Engineer: What is the target, and where is its site?

Analyst: It is an ABM domain-containing protein from unclassified Chloroflexota, possibly just one domain of it. The site spans helices, strands and loops.

Engineer: The target sequence is: MGENNMVVVQNRITAPASMAERIEHGFGQHSNLNEQPGFVSFKLLKATQAPGVAEDEVLYIASTEWESMEAYEAWRSGDAFARAHSGGQGPMRATLEIFEVKVTR

The starting binder, a nanobody, is: DVQLVESGGGSVQAGGSLRLSCAASGKTISDYIMGWFRQAPGKEREGVAAGPSKYDPAYYADSVKGRFTVSLDNAENTVYLQMNSLKPEDTALYYCAALDLFSLLGSPGGLYYYWGQGTQVTVSS

Folding the sequences together gives this model.
Amino acid sequence: MGENNMVVVQNRITAPASMAERIEHGFGQHSNLNEQPGFVSFKLLKATQAPGVAEDEVLYIASTEWESMEAYEAWRSGDAFARAHSGGQGPMRATLEIFEVKVTR
Amino acid sequence: DVQLVESGGGSVQAGGSLRLSCAASGKTISDYIMGWFRQAPGKEREGVAAGPSKYDPAYYADSVKGRFTVSLDNAENTVYLQMNSLKPEDTALYYCAALDLFSLLGSPGGLYYYWGQGTQVTVSS
């Protein structure tokens, strides 16, 4: 019974240090994410040690946990996810990675 | 979706001032990180200012600090960019943009911004 189909989706965000309060506040606001089927948790992580990050930048990981890949994909493609056109560069850069949870204790 | 419409652009002599407006509809601006961007001919789009919000101070690019001021009017769902002491190098198409931070959780390749059409600012020497 130890089978686990959970996934973790992490967005690695690099931004100017002057935006740190904005980012932390923005992710601290209420969202409908808690109401999504299969959503488990959200954490915003701030790097305290991150090689390769410029002195005037901050690095965050916005991390969500989902009961399954199907739950994540339903949310990603559904009404709760606002779609925007791709734009030019902003002051923040982001890279999304998706992980299967293989071991939990 | 949020829709953004910029206005207030125009031609001005160096040293002059302009105030840009960004009217939002569909959603309230308090739900987003609002930003101002500009693109000069042949150059990449660059961030000029971000915010303010109820909780965070405004951010400014070094090239405009002390000359540009952002403000917002939640009742009018509008963000403003006051541009003072304009220089010819400020000539560009200016865009308003909105970022919902939670949209990043579903974006595999980058940041999403909702963009306006832009308003032209031309500063003559």

How does it sit?

Analyst: All structures and outcomes here come from computation, not experiment. Numbering runs sequentially along each chain, without an antibody scheme. The binder's CDR1 and CDR2 lie against the helix bearing target Arg22, while CDR3 reaches target Phe27, Trp75 and Met92. Each trial makes swaps in the reference, the best binder so far.

Engineer: Will Y59F in CDR2 and G109F in CDR3 let the binder engage the target more strongly?

Analyst: No, far less strongly, by prediction. Binder Tyr59 rests on target Pro16, and Gly109 grazes target Ala94. The variant has no reliable pose, so contacts cannot tell us whether the lost hydroxyl or the added bulk is responsible.

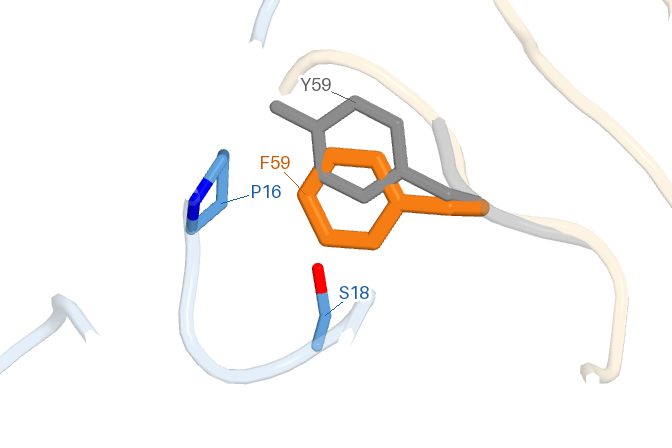
Y59F near target Pro16 and Ser18, with the variant laid onto the earlier pose; close-ups show old side chains gray, new ones orange and target residues blue. These views use one predicted model apiece and draw its polar contacts as dashes; some don't hold up in repeat predictions, and the text doesn't count them.

Engineer: In which direction do D56S and Y59W, both in CDR2, push binding?

Analyst: Upward, in the prediction. Binder Asp56 hydrogen-bonds to the backbone of target Arg22 but sits near the like charge of target Glu21. Serine makes only light contact and may relieve that repulsion. The larger Trp59 keeps target Pro16 and adds Pro91, and binder Pro57 settles on target Ser18. Neither swap can be credited alone, and both enter the reference.

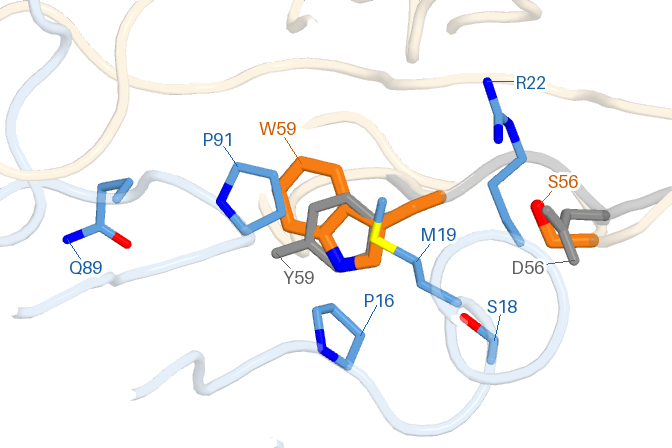
D56S and Y59W near target Pro16, Arg22 and Pro91, with the old binder laid onto the new pose.

Engineer: Estimate whether G106W in CDR3 improves, impairs or maintains binding.

Analyst: It likely impairs it, as modelled. Glycine only brushes this patch, whereas tryptophan lies against target Trp75, Arg76 and Phe81. CDR2 gains hydrogen bonds to target Arg22, but binder Leu111 loses target Arg93. The rigid ring may displace the loop.

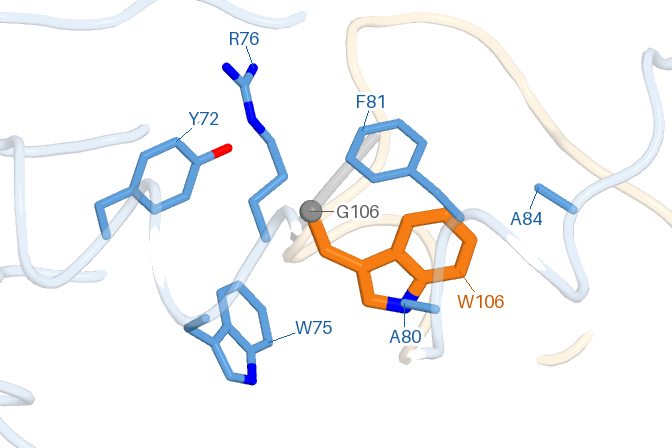
G106W beside target Trp75, Arg76 and Phe81.

Engineer: Tell me whether the variant with F102L and L104I in CDR3 gains or loses affinity.

Analyst: It gains predicted affinity. Binder Phe102 only skims the target, while the smaller leucine sits on target Phe27. Leu104 contacts target Ile13 and Phe27 and hydrogen-bonds through its backbone to Asn11; isoleucine instead rests against Asn11. The pair may fit the surface better, and both join the reference.

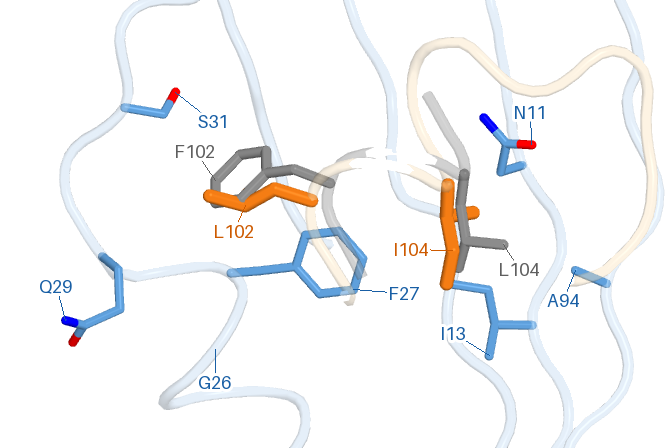
F102L and L104I near target Asn11, Ile13 and Phe27.

Engineer: Will P57M in CDR2 and Y113S in CDR3 strengthen engagement?

Analyst: No, it is predicted to be much weaker. Methionine loosens the proline's contact with target Ser18. Binder Tyr113 covers target Gly87 and pairs backbones with His85, while serine holds nothing steadily. Framework Arg45 also loses its backbone bond to target Gln89. Releasing this target loop may be costly, though the swaps are not separated.

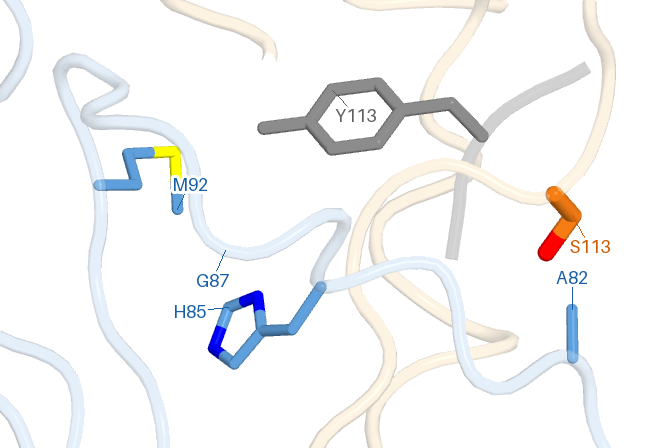
Y113S near target His85 and Gly87.

Engineer: Which way does L111G in CDR3 push binding?

Analyst: Downward, by computation. Leucine lies across target Met92, Arg93 and Ala94, whereas glycine merely grazes Ala84 and His85. Binder Leu99 also loses target Met92, though Leu101 picks it up. A nonpolar side chain seems needed to hold this strand.

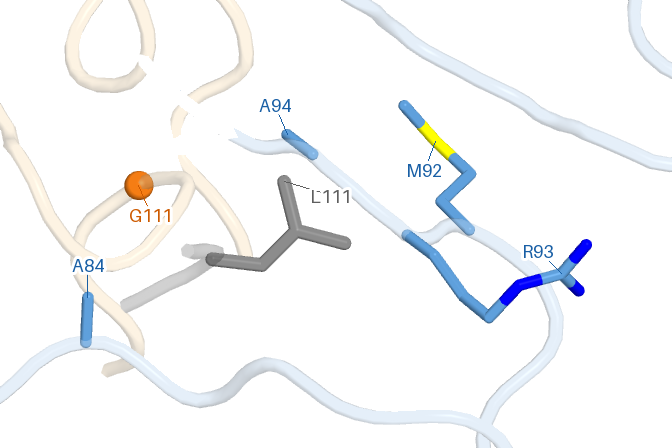
L111G near target Met92, Arg93 and Ala94.

Engineer: Does S107G in CDR3 improve, impair or maintain binding?

Analyst: It likely maintains it, as modelled. Serine's contact with target Phe81 gives way to faint ones with Tyr72, Arg76 and Leu96, so it appears dispensable. The reference keeps serine.

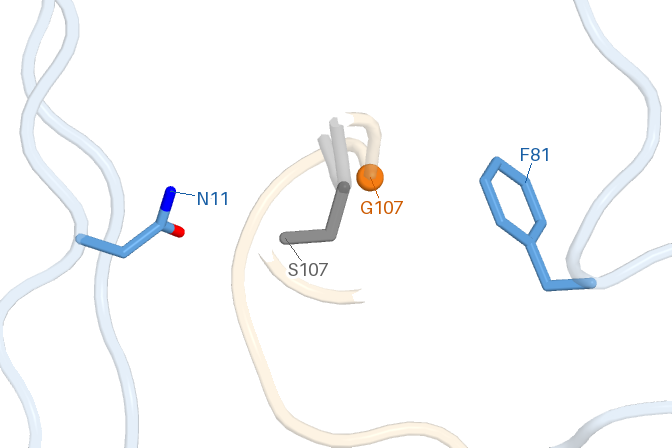
S107G near target Asn11 and Phe81.

Engineer: Does the variant with S107D and L111N in CDR3 gain or lose affinity?

Analyst: It loses a great deal of predicted affinity. Aspartate leaves target Phe81, and asparagine abandons the Met92 strand for light contact with the target loop from Arg83 to Ser86. Binder Tyr112 loses target Phe81 and His85. Polar groups probably suit these nonpolar surfaces poorly, but each swap's share is unknown.

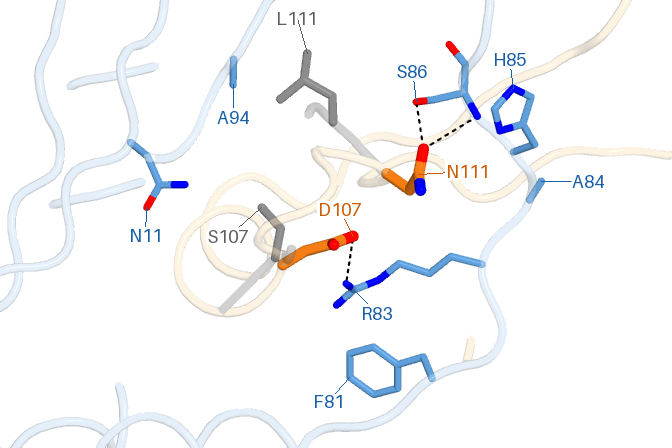
S107D and L111N near target Phe81, His85 and Ala94.

Engineer: Will L111R alone make the binder engage more strongly?

Analyst: No, less strongly, in the prediction. Arginine also leaves the strand, just brushing target Ala82, Ala84 and Ser86, and binder Ser107 and Tyr112 lose target Phe81. Length evidently does not replace leucine's nonpolar fit.

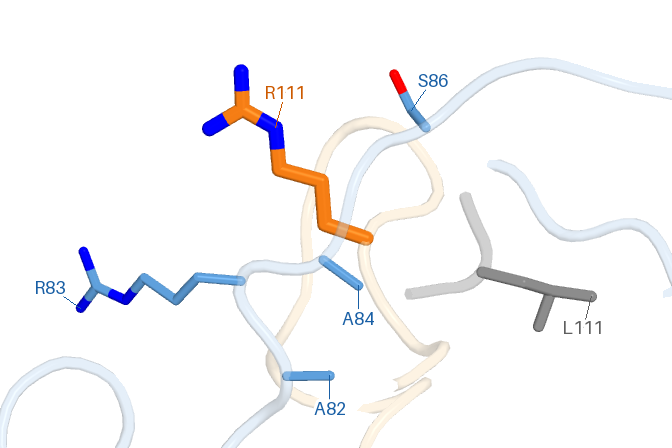
L111R near target Ala82, Ala84 and Ser86, with the old binder laid onto the new pose.

Engineer: In which direction do S107K and Y112N in CDR3 push binding?

Analyst: Predicted binding goes down. Lysine keeps target Phe81 and adds a hydrogen bond to its backbone. Binder Tyr112 spans target Phe81, Ala84 and His85, but asparagine retains only Ala84. Contacts with target Arg22 also rearrange. The lost ring may outweigh the new bond.

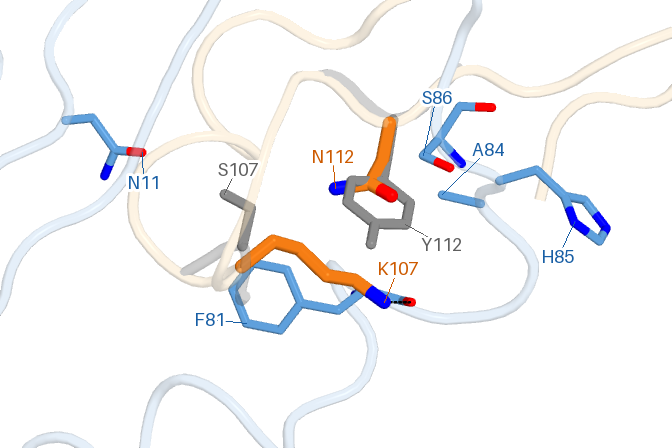
S107K and Y112N near target Phe81, Ala84 and His85.

Engineer: Estimate the effect of G106Y in CDR3.

Analyst: It likely impairs modelled binding. Tyrosine leans on target Trp75, which glycine hardly reaches, but its binder neighbours pay: Leu105 loses target Thr64, and Ser107 loses target Phe81. As with tryptophan, the ring seems to unsettle the loop.

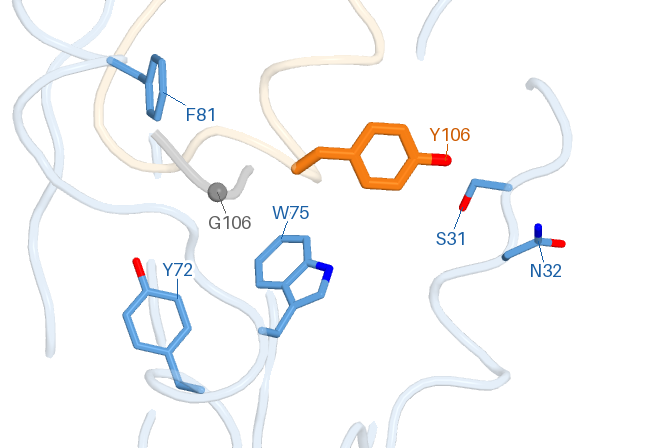
G106Y near target Tyr72, Trp75 and Phe81.

Engineer: Does the G106M variant gain or lose affinity?

Analyst: Neither; predicted affinity is about unchanged. Methionine adds contact with target Trp75 and Phe81 without costing any elsewhere. A flexible chain may fit where rings struggle, but it brings no benefit, so glycine stays.

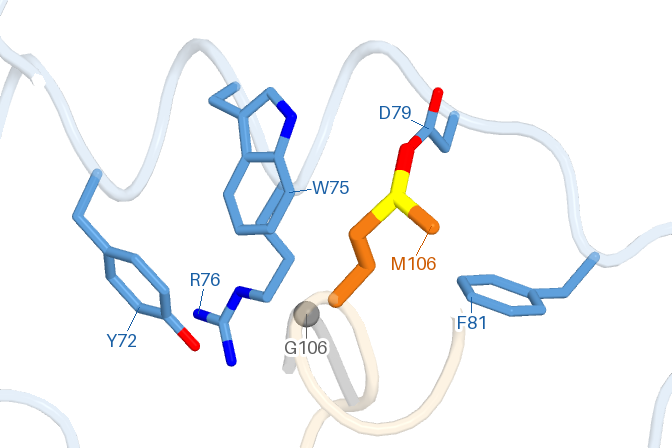
G106M beside target Trp75 and Phe81.

Engineer: Will P57R in CDR2 and L101G in CDR3 give stronger engagement?

Analyst: No, far weaker, by prediction. In the reference, Pro57 meets target Ser18, and Leu101 sits against target Ile23 and Phe27. Glycine would strip that nonpolar contact, but no dependable pose emerges, so the cause stays open.

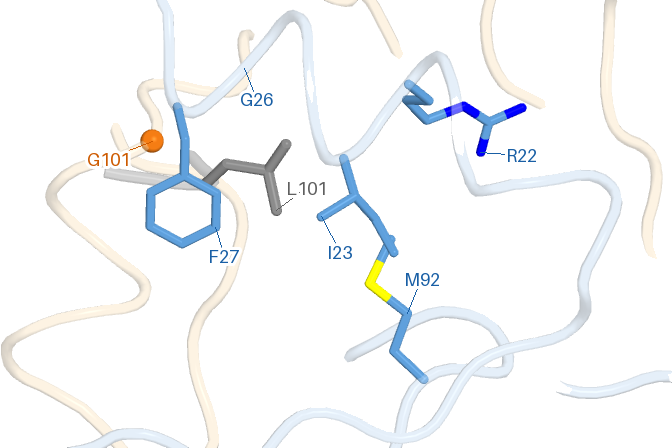
L101G near target Ile23 and Phe27.

Engineer: Which way do S103A and G110T in CDR3 move binding?

Analyst: Downward, as computed. Serine grazes target Phe81, and alanine has no stable contact. Glycine brushes target Ala94 and Thr95, and threonine Arg83 and Ala94. Binder Ser107 loses target Phe81. These small changes do not clearly explain the drop.

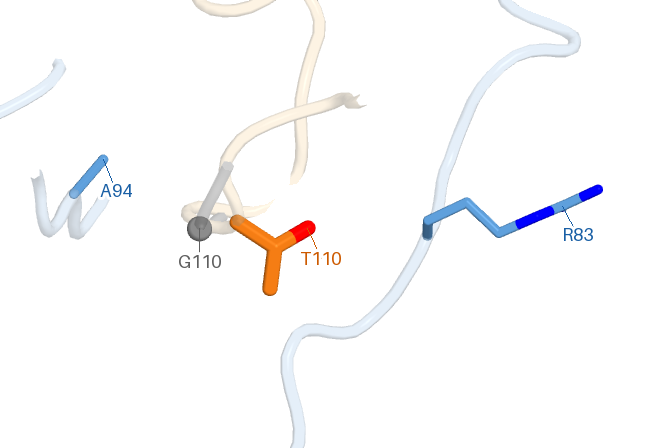
G110T near target Arg83 and Ala94.

Engineer: Does L101I in CDR3 improve, impair or maintain binding?

Analyst: It likely improves it, as modelled. Leucine contacts target Ile23 and Phe27; isoleucine keeps Phe27 and trades Ile23 for Arg22 and Gly26. Branching nearer the backbone may match this helix face better while staying nonpolar. The swap enters the reference.

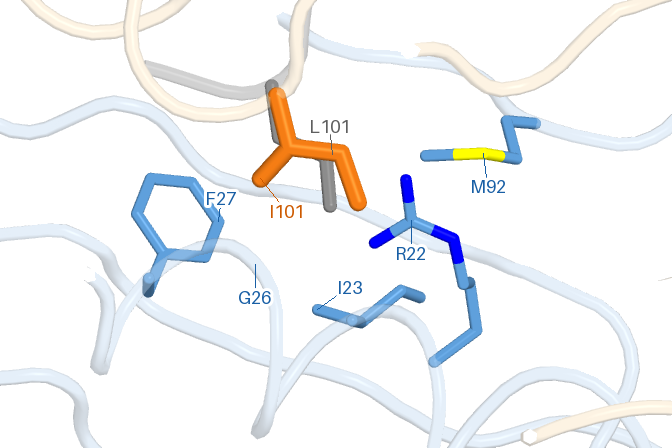
L101I near target Arg22, Gly26 and Phe27.

Engineer: Does the variant with S30D in CDR1 and Y112N in CDR3 gain or lose affinity?

Analyst: It loses predicted affinity. Aspartate, like serine, only skims target Arg22. Asparagine keeps target Ala84 and His85 and replaces tyrosine's packing on Ser86 with a hydrogen bond to its backbone. The ring's broad surface may be worth more, though this swap again has a partner.

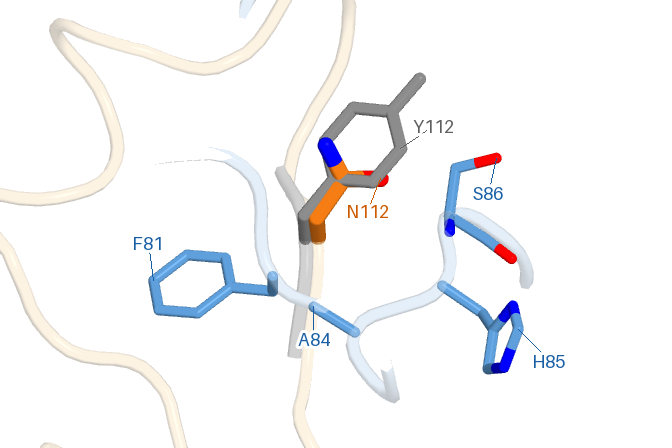
Y112N near target Ala84, His85 and Ser86.

Engineer: Will P108G in CDR3 strengthen engagement?

Analyst: No, it is predicted to stay about the same. Both residues only brush target Arg76 and Leu96. Binder Ile101 loses target Arg22, and Ile104 its backbone bond to target Asn11, without evident cost. Proline stays, though its rigidity seems inessential.

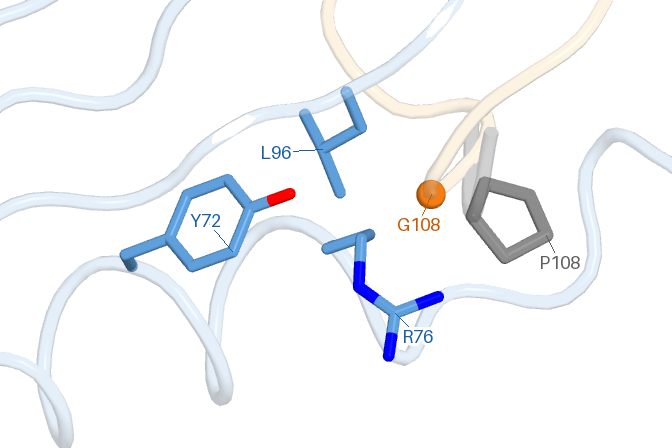
P108G near target Tyr72, Arg76 and Leu96.

Engineer: In which direction do T28S and S30D in CDR1 push binding?

Analyst: Nowhere; predicted binding stays put. Binder position 28 has no lasting contact either way, and Asp30 gains a backbone hydrogen bond to target Arg22 to no apparent benefit. Neither is kept. Since S30D is tolerated here, Y112N is the likelier cause of their joint loss.

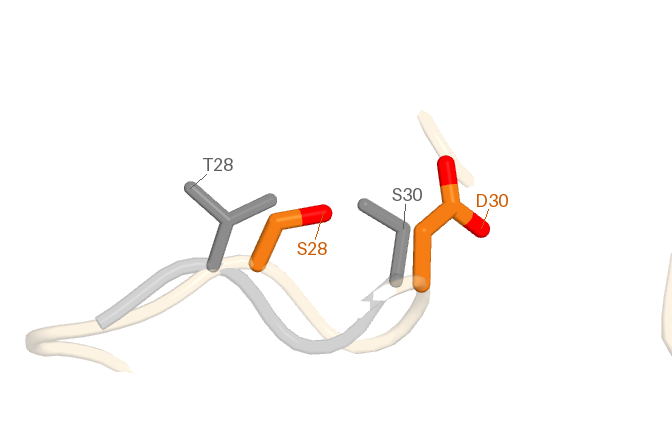
T28S and S30D, with no target residue close enough to draw.

Engineer: Estimate the effect of T28S alone.

Analyst: It likely maintains modelled binding. Neither threonine nor serine holds the target, so removing a methyl group presumably matters little. The reference stands.

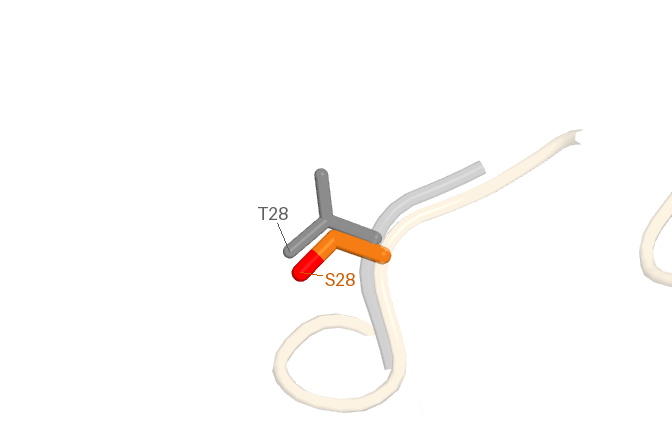
T28S, with no target residue close enough to draw.

Engineer: Which design is best overall?

Analyst: The one carrying D56S, Y59W, L101I, F102L and L104I. It is predicted to bind far better than the start, with a confidently modelled interface.

Its sequence is: DVQLVESGGGSVQAGGSLRLSCAASGKTISDYIMGWFRQAPGKEREGVAAGPSKYSPAWYADSVKGRFTVSLDNAENTVYLQMNSLKPEDTALYYCAALDILSILGSPGGLYYYWGQGTQVTVSS

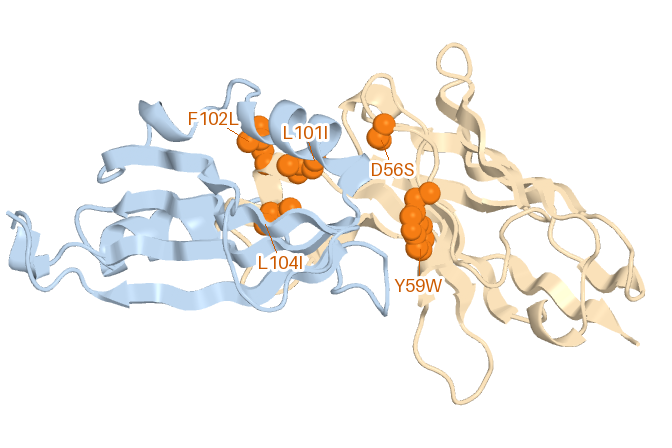
The final complex, with the target pale blue, the binder pale orange and side chains that differ from the start as orange spheres.

Engineer: What does this target want from a binder?

Analyst: The predictions favor aliphatic CDR3 side chains around target Phe27, supplied by binder Ile101, Leu102, Ile104 and Leu105. They favor leucine at binder position 111, across target Met92 to Ala94. Binder Tyr112 and Tyr113 line the target's His85 loop and seem worth keeping, although each is only swapped alongside another residue. In CDR2, the favored pairing is a neutral Ser56 in place of an acid near target Glu21, with a broad Trp59 over target Pro16 and Pro91.

They argue against aromatic rings at binder position 106 and against glycine or polar side chains at 111. Combinations that replace Pro57, strip the side chain from 101 or enlarge Gly109 or Gly110 also fare poorly. Extra contacts or hydrogen bonds are not enough in themselves: the modelled gains come with nonpolar fit that leaves neighbouring contacts in place.